The target is a glutaredoxin family protein from Alicyclobacillus.

Target sequence: MSSNPRVVVYSSPTCSDCNAGKKFLTEHNIDYVDHDVSQQSEADALKKLTGKSIVPTFVINDKILYGFAASREEIEGLLLKSRS

Starting antibody Fv, numbered sequentially along each chain: VH: QVQLVQSGAEVKKPGASVKVSCKASGYTFTDYHIHWVRQAPGQGLEWMGTIYPRSGHINYAQKFQGRVSMTRDTSTSTVYMELSSLRYEDTAVYYCAREEITDYLYDSPEIYDYFEYWGQGTLVTVSS VL: QSVLTQPASVSGSPGQSITISCTGTSSDVGSIKFVSWYQQHPGKAPKLMIYEVSKRPSGVSSRFSGSKSGNTASLTISGLQAEDEADYYCFSDANIEPGVFGGGTKLTVL

All structures and binding effects described here were computed, not measured.

The first variant combined H to E at heavy-chain position 33, in CDR-H1, with Y to F at position 52, in CDR-H2. H33 had hydrogen-bonded to the backbone of target T50 and packed against G51 and K52, while Y52 lay along target K48 to G51 and hydrogen-bonded to the backbone of K47, K48 and G51. In this binder, the pair sharply reduced predicted binding, and the starting design remained the current lead. No reliable pose emerged, so neither substitution could be singled out.

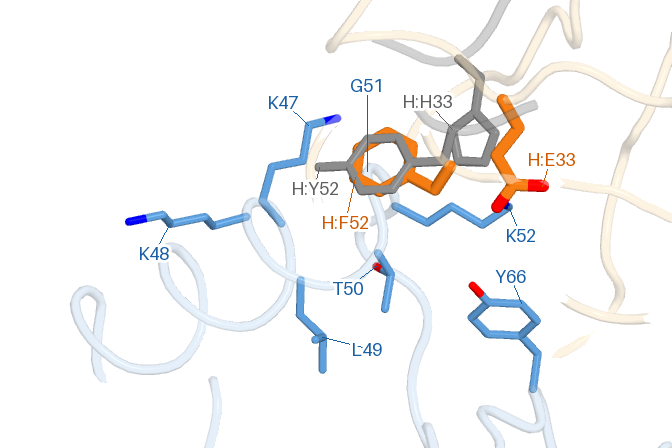
Heavy-chain H to E at 33 and Y to F at 52 near target K47 to K52, with old side chains gray, new ones orange and target residues blue. Each close-up shows one of several predicted models, with close polar atoms joined by dashes; a bond that most other predictions lack is treated as absent in the text.

The second variant changed Y to K at heavy-chain position 104 and L to I at 105, both in CDR-H3. Y104 had only grazed target S53, whereas L105 packed against V37, S53 and V55. The double change helped predicted binding and became the current lead. The new residues had the same partners as the old, and heavy-chain I111 lost its packing on target K52 and I54, so the contacts did not explain the gain.

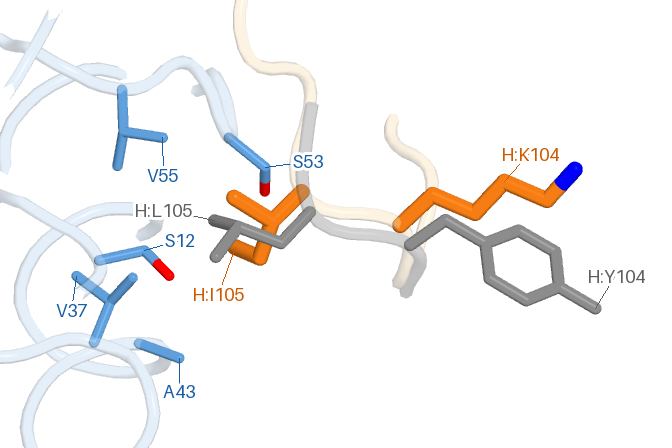
Heavy-chain Y to K at 104 and L to I at 105, with target V37, S53 and V55.

Next came Y to S at heavy-chain position 52 and S to V at 108, in CDR-H3. Y52 had lain against the end of a target helix, and S108 had brushed target I54 and V55. Computed affinity decreased greatly relative to the current lead, and the variant had no dependable pose. Serine probably could not cover the surface that the ring had, although V108 may also have interfered.

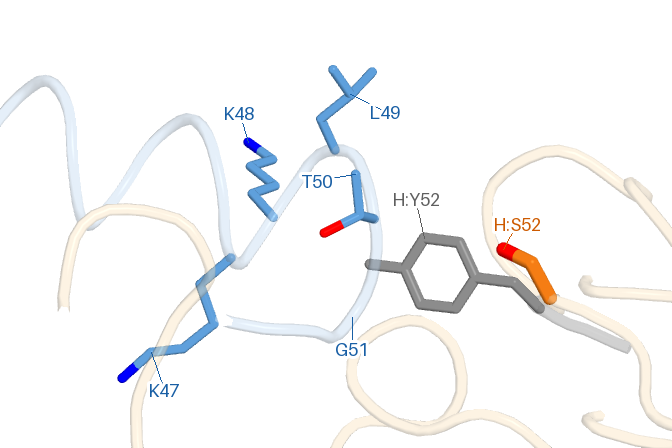
Heavy-chain Y to S at 52 beside target K47 to G51, with the variant laid onto the earlier design's pose.

The fourth variant carried Y to L at heavy-chain position 106 and D to W at 107. Y106 had formed backbone-to-backbone hydrogen bonds with target S53 and V55, and D107 had rested on target C15. These substitutions did not appreciably alter predicted binding and were not kept. L106 preserved the backbone bonds, which need no particular side chain. W107 packed on target T14, C15 and V55, and heavy-chain S108 gained a backbone bond to V55, but any benefit may have been offset elsewhere.

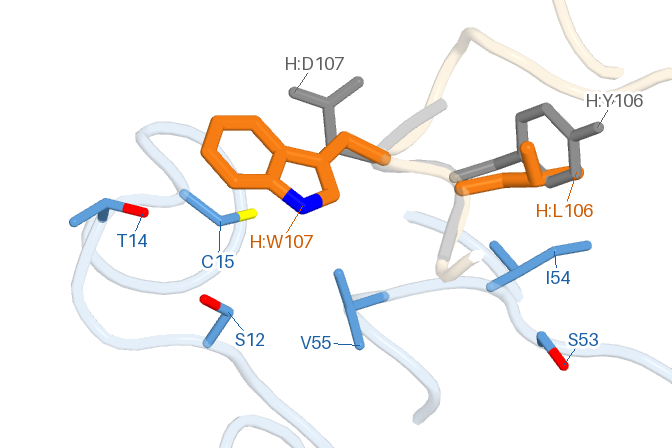
Heavy-chain Y to L at 106 and D to W at 107, with target T14, C15, S53 and V55.

Heavy-chain position 99, in CDR-H3, was then changed from E to Y. The glutamate had formed a salt bridge with target K52. The change hurt predicted binding and was dropped. Y99 made no lasting contact with the target, so the likely cost was the lost charge pairing.

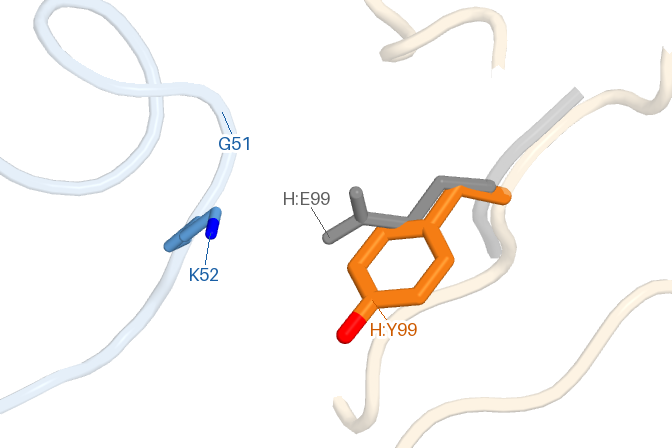
Heavy-chain E to Y at 99, with target G51 and K52.

The sixth variant changed only D to F at heavy-chain position 107, where the aspartate touched target C15. Modelled affinity increased, and this variant became the current lead. F107 packed against target S12, C15 and V55, while heavy-chain S108 gained a backbone bond to V55 and I111 regained target I54. A ring probably suited this uncharged patch better than a carboxylate, which is costly to remove from water. The earlier tryptophan may have been too bulky, or its benefit masked by L106.

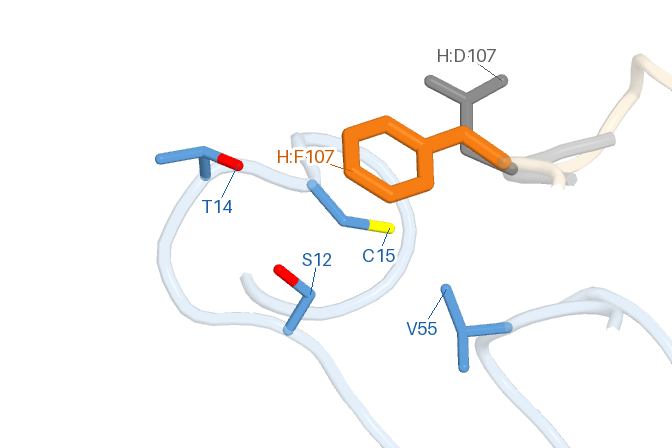
Heavy-chain D to F at 107, with target S12, T14, C15 and V55.

The following substitution was S to L at heavy-chain position 55, a CDR-H2 residue with no steady target contact. It left predicted binding essentially unaltered and was not retained. L55 only skimmed target L49, and light-chain I96 came to pack on target A70. Both contacts were apparently too peripheral to matter.

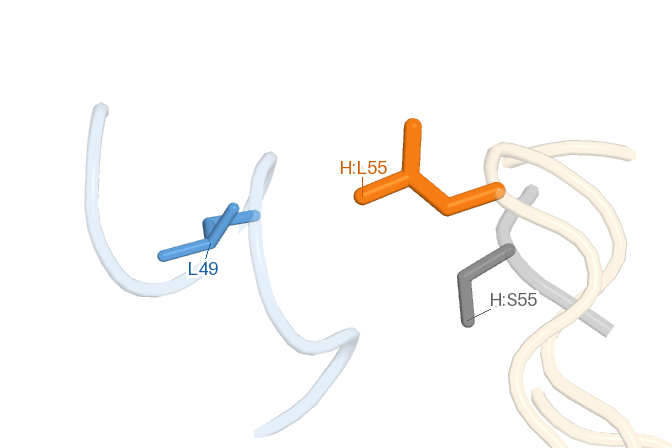
Heavy-chain S to L at 55, with target L49.

The eighth variant changed I to V at heavy-chain position 111, where CDR-H3 packed on target I54. The change was about neutral for computed binding, and I111 stayed. Valine still reached I54, suggesting that the extra carbon of isoleucine contributed little.

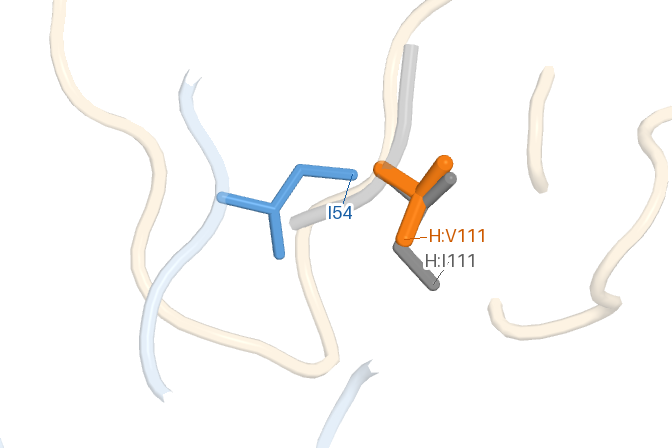
Heavy-chain I to V at 111, with target I54.

Y to F at heavy-chain position 52 was then made alone. In the current lead, the tyrosine hydrogen-bonded to the backbone of target K48 and G51 and packed on L49 to G51. Predicted affinity was roughly maintained, and the substitution was not adopted. F52 lost the hydrogen bonds but packed along target K48 to G51, so the ring seemed to matter more than the hydroxyl. This cast suspicion on H to E at position 33 in the first variant, although the background had since changed.

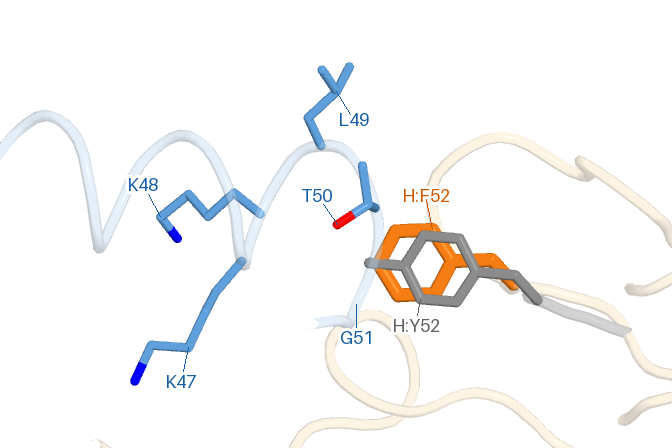
Heavy-chain Y to F at 52, with target K47 to G51.

The tenth variant paired the same Y to F substitution with D to N at heavy-chain position 113, in CDR-H3. D113 had formed a salt bridge with target K52. In this binder, the pair made little difference to predicted binding and was set aside. F52 packed as before, N113 hydrogen-bonded to target K52, and heavy-chain I105 picked up target S53. A neutral polar partner for the lysine appeared sufficient here, perhaps because heavy-chain E99 still supplied a negative charge.

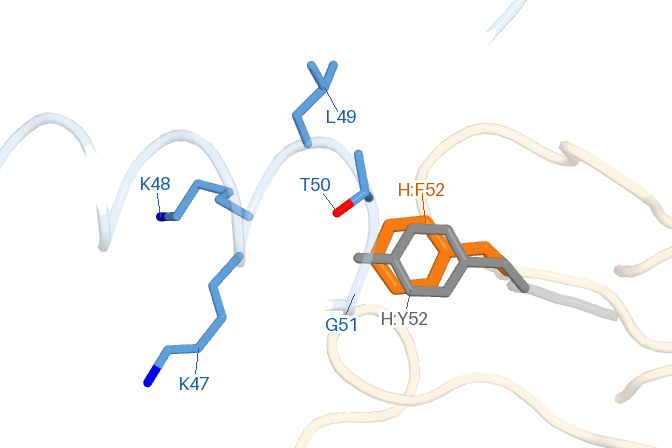
Heavy-chain Y to F at 52, one of this variant's substitutions, with target K47 to G51.

Next, D to E at heavy-chain position 103 accompanied D to P at 113. These aspartates had formed salt bridges with target K47 and K52, respectively. The combination hurt modelled binding badly and was discarded. E103 kept its bridge and heavy-chain I105 gained target S53, but P113 made no stable contact and heavy-chain F107 lost target S12. Proline was the likelier cause, since it offers lysine no polar side chain and constrains the loop, but it was not tested alone.

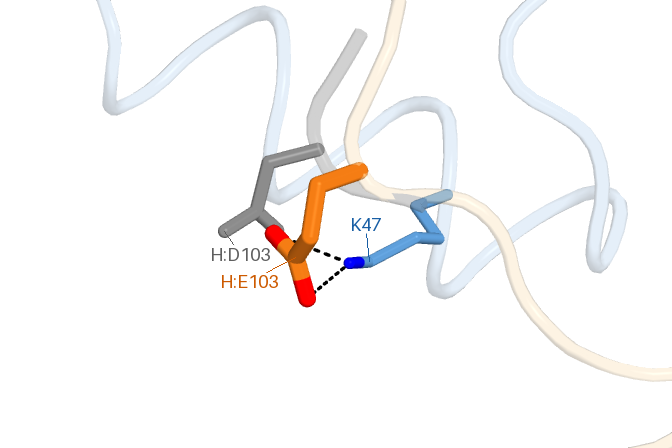
Heavy-chain D to E at 103, with target K47.

The twelfth variant changed I to Y at heavy-chain position 111, where isoleucine packed on target I54. Predicted affinity increased, making this the current lead. Y111 kept the I54 contact and both packed against and hydrogen-bonded to target K52. Lysine has a hydrocarbon stem and a charged tip, and tyrosine could probably satisfy both, as neither isoleucine nor valine could.

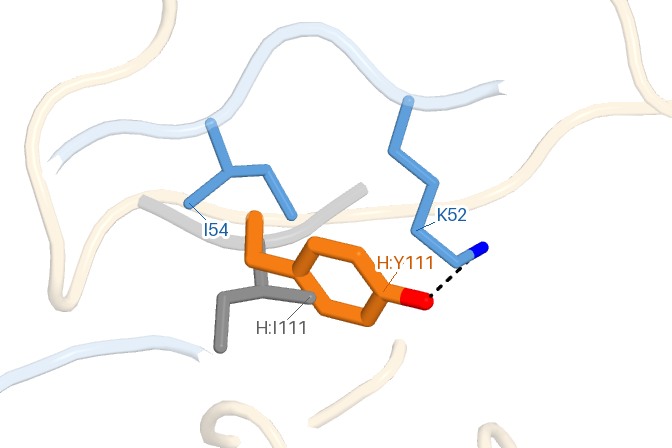
Heavy-chain I to Y at 111, with target K52 and I54.

Y to D at heavy-chain position 52 was then combined with I to V at 101, in CDR-H3. Y52 had hydrogen-bonded to the backbone of target K47, K48 and G51 and packed on T50 and G51, while I101 packed on K47. The pair greatly reduced predicted binding and was not kept. No trustworthy pose was found. Despite the nearby lysines, aspartate may have been poorly suited to the backbone carbonyls at the helix end, though V101 could have contributed.

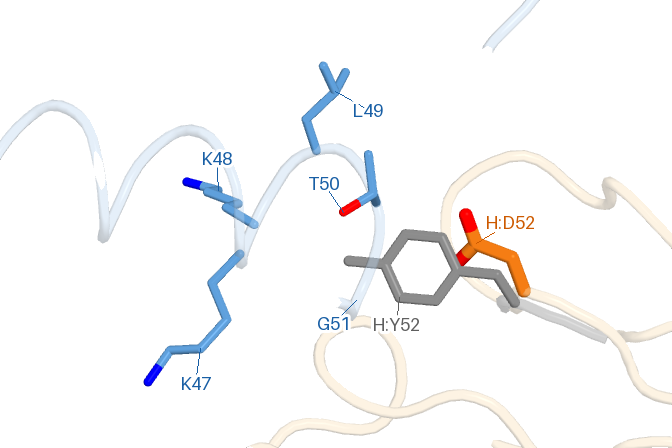
Heavy-chain Y to D at 52 beside target K47 to G51, with the variant laid onto the earlier design's pose.

The fourteenth variant carried Y to M at heavy-chain position 52, against the same helix end, and I to A at 105, which had packed on target V37 and V55. The change was very damaging to computed binding, and the current lead stood. The pose was too uncertain to read. Methionine lacks a flat ring and alanine is probably too short to span the valines, so either could have been responsible.

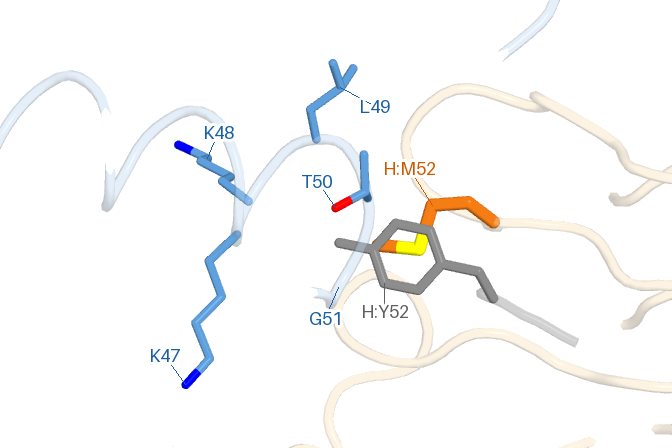
Heavy-chain Y to M at 52, with target K47 to G51.

The next substitution was F to N at heavy-chain position 107, where the ring now covered target S12, T14, C15 and V55. Predicted affinity decreased, and F107 was retained. N107 touched only C15, as the original aspartate had, although heavy-chain Y52 gained packing on target K48. Since asparagine is neutral, the advantage of phenylalanine probably came from covering the patch and not merely from removing a charge.

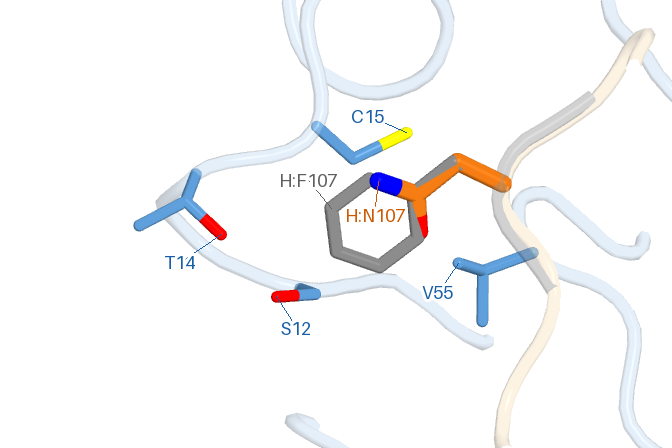
Heavy-chain F to N at 107, with target S12, T14, C15 and V55.

The sixteenth variant changed K to S at heavy-chain position 104 and I to H at 105. K104 had barely reached target S53, while I105 sat on target V37 and V55. Together they reduced predicted binding severely and were dropped. S104 still grazed S53, but H105 had no steady contact, and the pose shifted. Heavy-chain I101 left target K47, Y106 lost its backbone bond to target V55, and F107 left target T14, while heavy-chain H57 met target I64. A polar ring facing the valines was the more plausible cause, though it was not isolated.

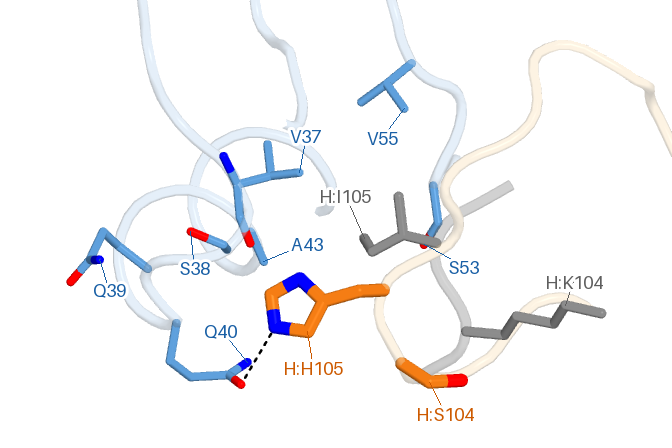
Heavy-chain K to S at 104 and I to H at 105, with target V37, S53 and V55.

Another variant joined Y to Q at heavy-chain position 52 with Y to H at 106. The former tyrosine had lain on the target helix end, and the latter had paired with the backbone of target S53 and V55. The change hurt predicted binding greatly and was not adopted, and no credible pose remained. Every non-aromatic residue tried at position 52 had fared this way, suggesting a need for the ring, although each came with a second substitution.

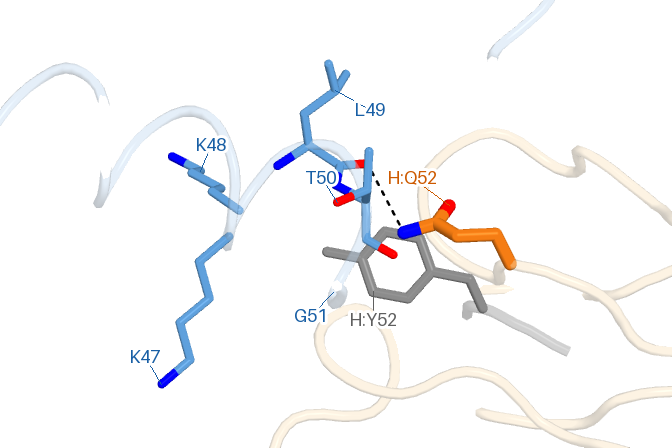
Heavy-chain Y to Q at 52, with target K47 to G51.

The best design overall was the twelfth variant, which was predicted to bind far better than the start and had a confidently modelled interface. It carried four heavy-chain substitutions: Y to K at 104, L to I at 105, D to F at 107 and I to Y at 111.

Final sequence: VH: QVQLVQSGAEVKKPGASVKVSCKASGYTFTDYHIHWVRQAPGQGLEWMGTIYPRSGHINYAQKFQGRVSMTRDTSTSTVYMELSSLRYEDTAVYYCAREEITDKIYFSPEYYDYFEYWGQGTLVTVSS VL: QSVLTQPASVSGSPGQSITISCTGTSSDVGSIKFVSWYQQHPGKAPKLMIYEVSKRPSGVSSRFSGSKSGNTASLTISGLQAEDEADYYCFSDANIEPGVFGGGTKLTVL

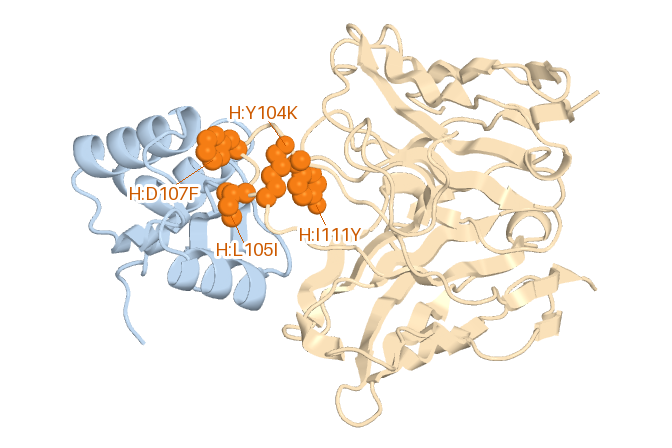
The final complex, with the target pale blue, the binder pale orange and side chains that differ from the start as orange spheres.

At the helix end and turn from target K47 to G51, the predictions favored an aromatic ring at heavy-chain position 52, with histidine retained at 33. Around target K52, they favored an acid at heavy-chain position 99, a hydrogen-bonding partner such as D or N at 113, and tyrosine at 111. Heavy-chain 106 and 108 held target S53 and V55 through their backbones, flanked by a branched hydrophobic residue at 105 against target V37 and V55, and phenylalanine at 107 over the patch around target C15. The predictions argued against small polar residues at heavy-chain 107 and against losing the acid at 99. Less certainly, because these substitutions came in pairs, they also disfavored glutamate at 33, non-aromatic residues at 52, alanine or histidine at 105, and proline at 113.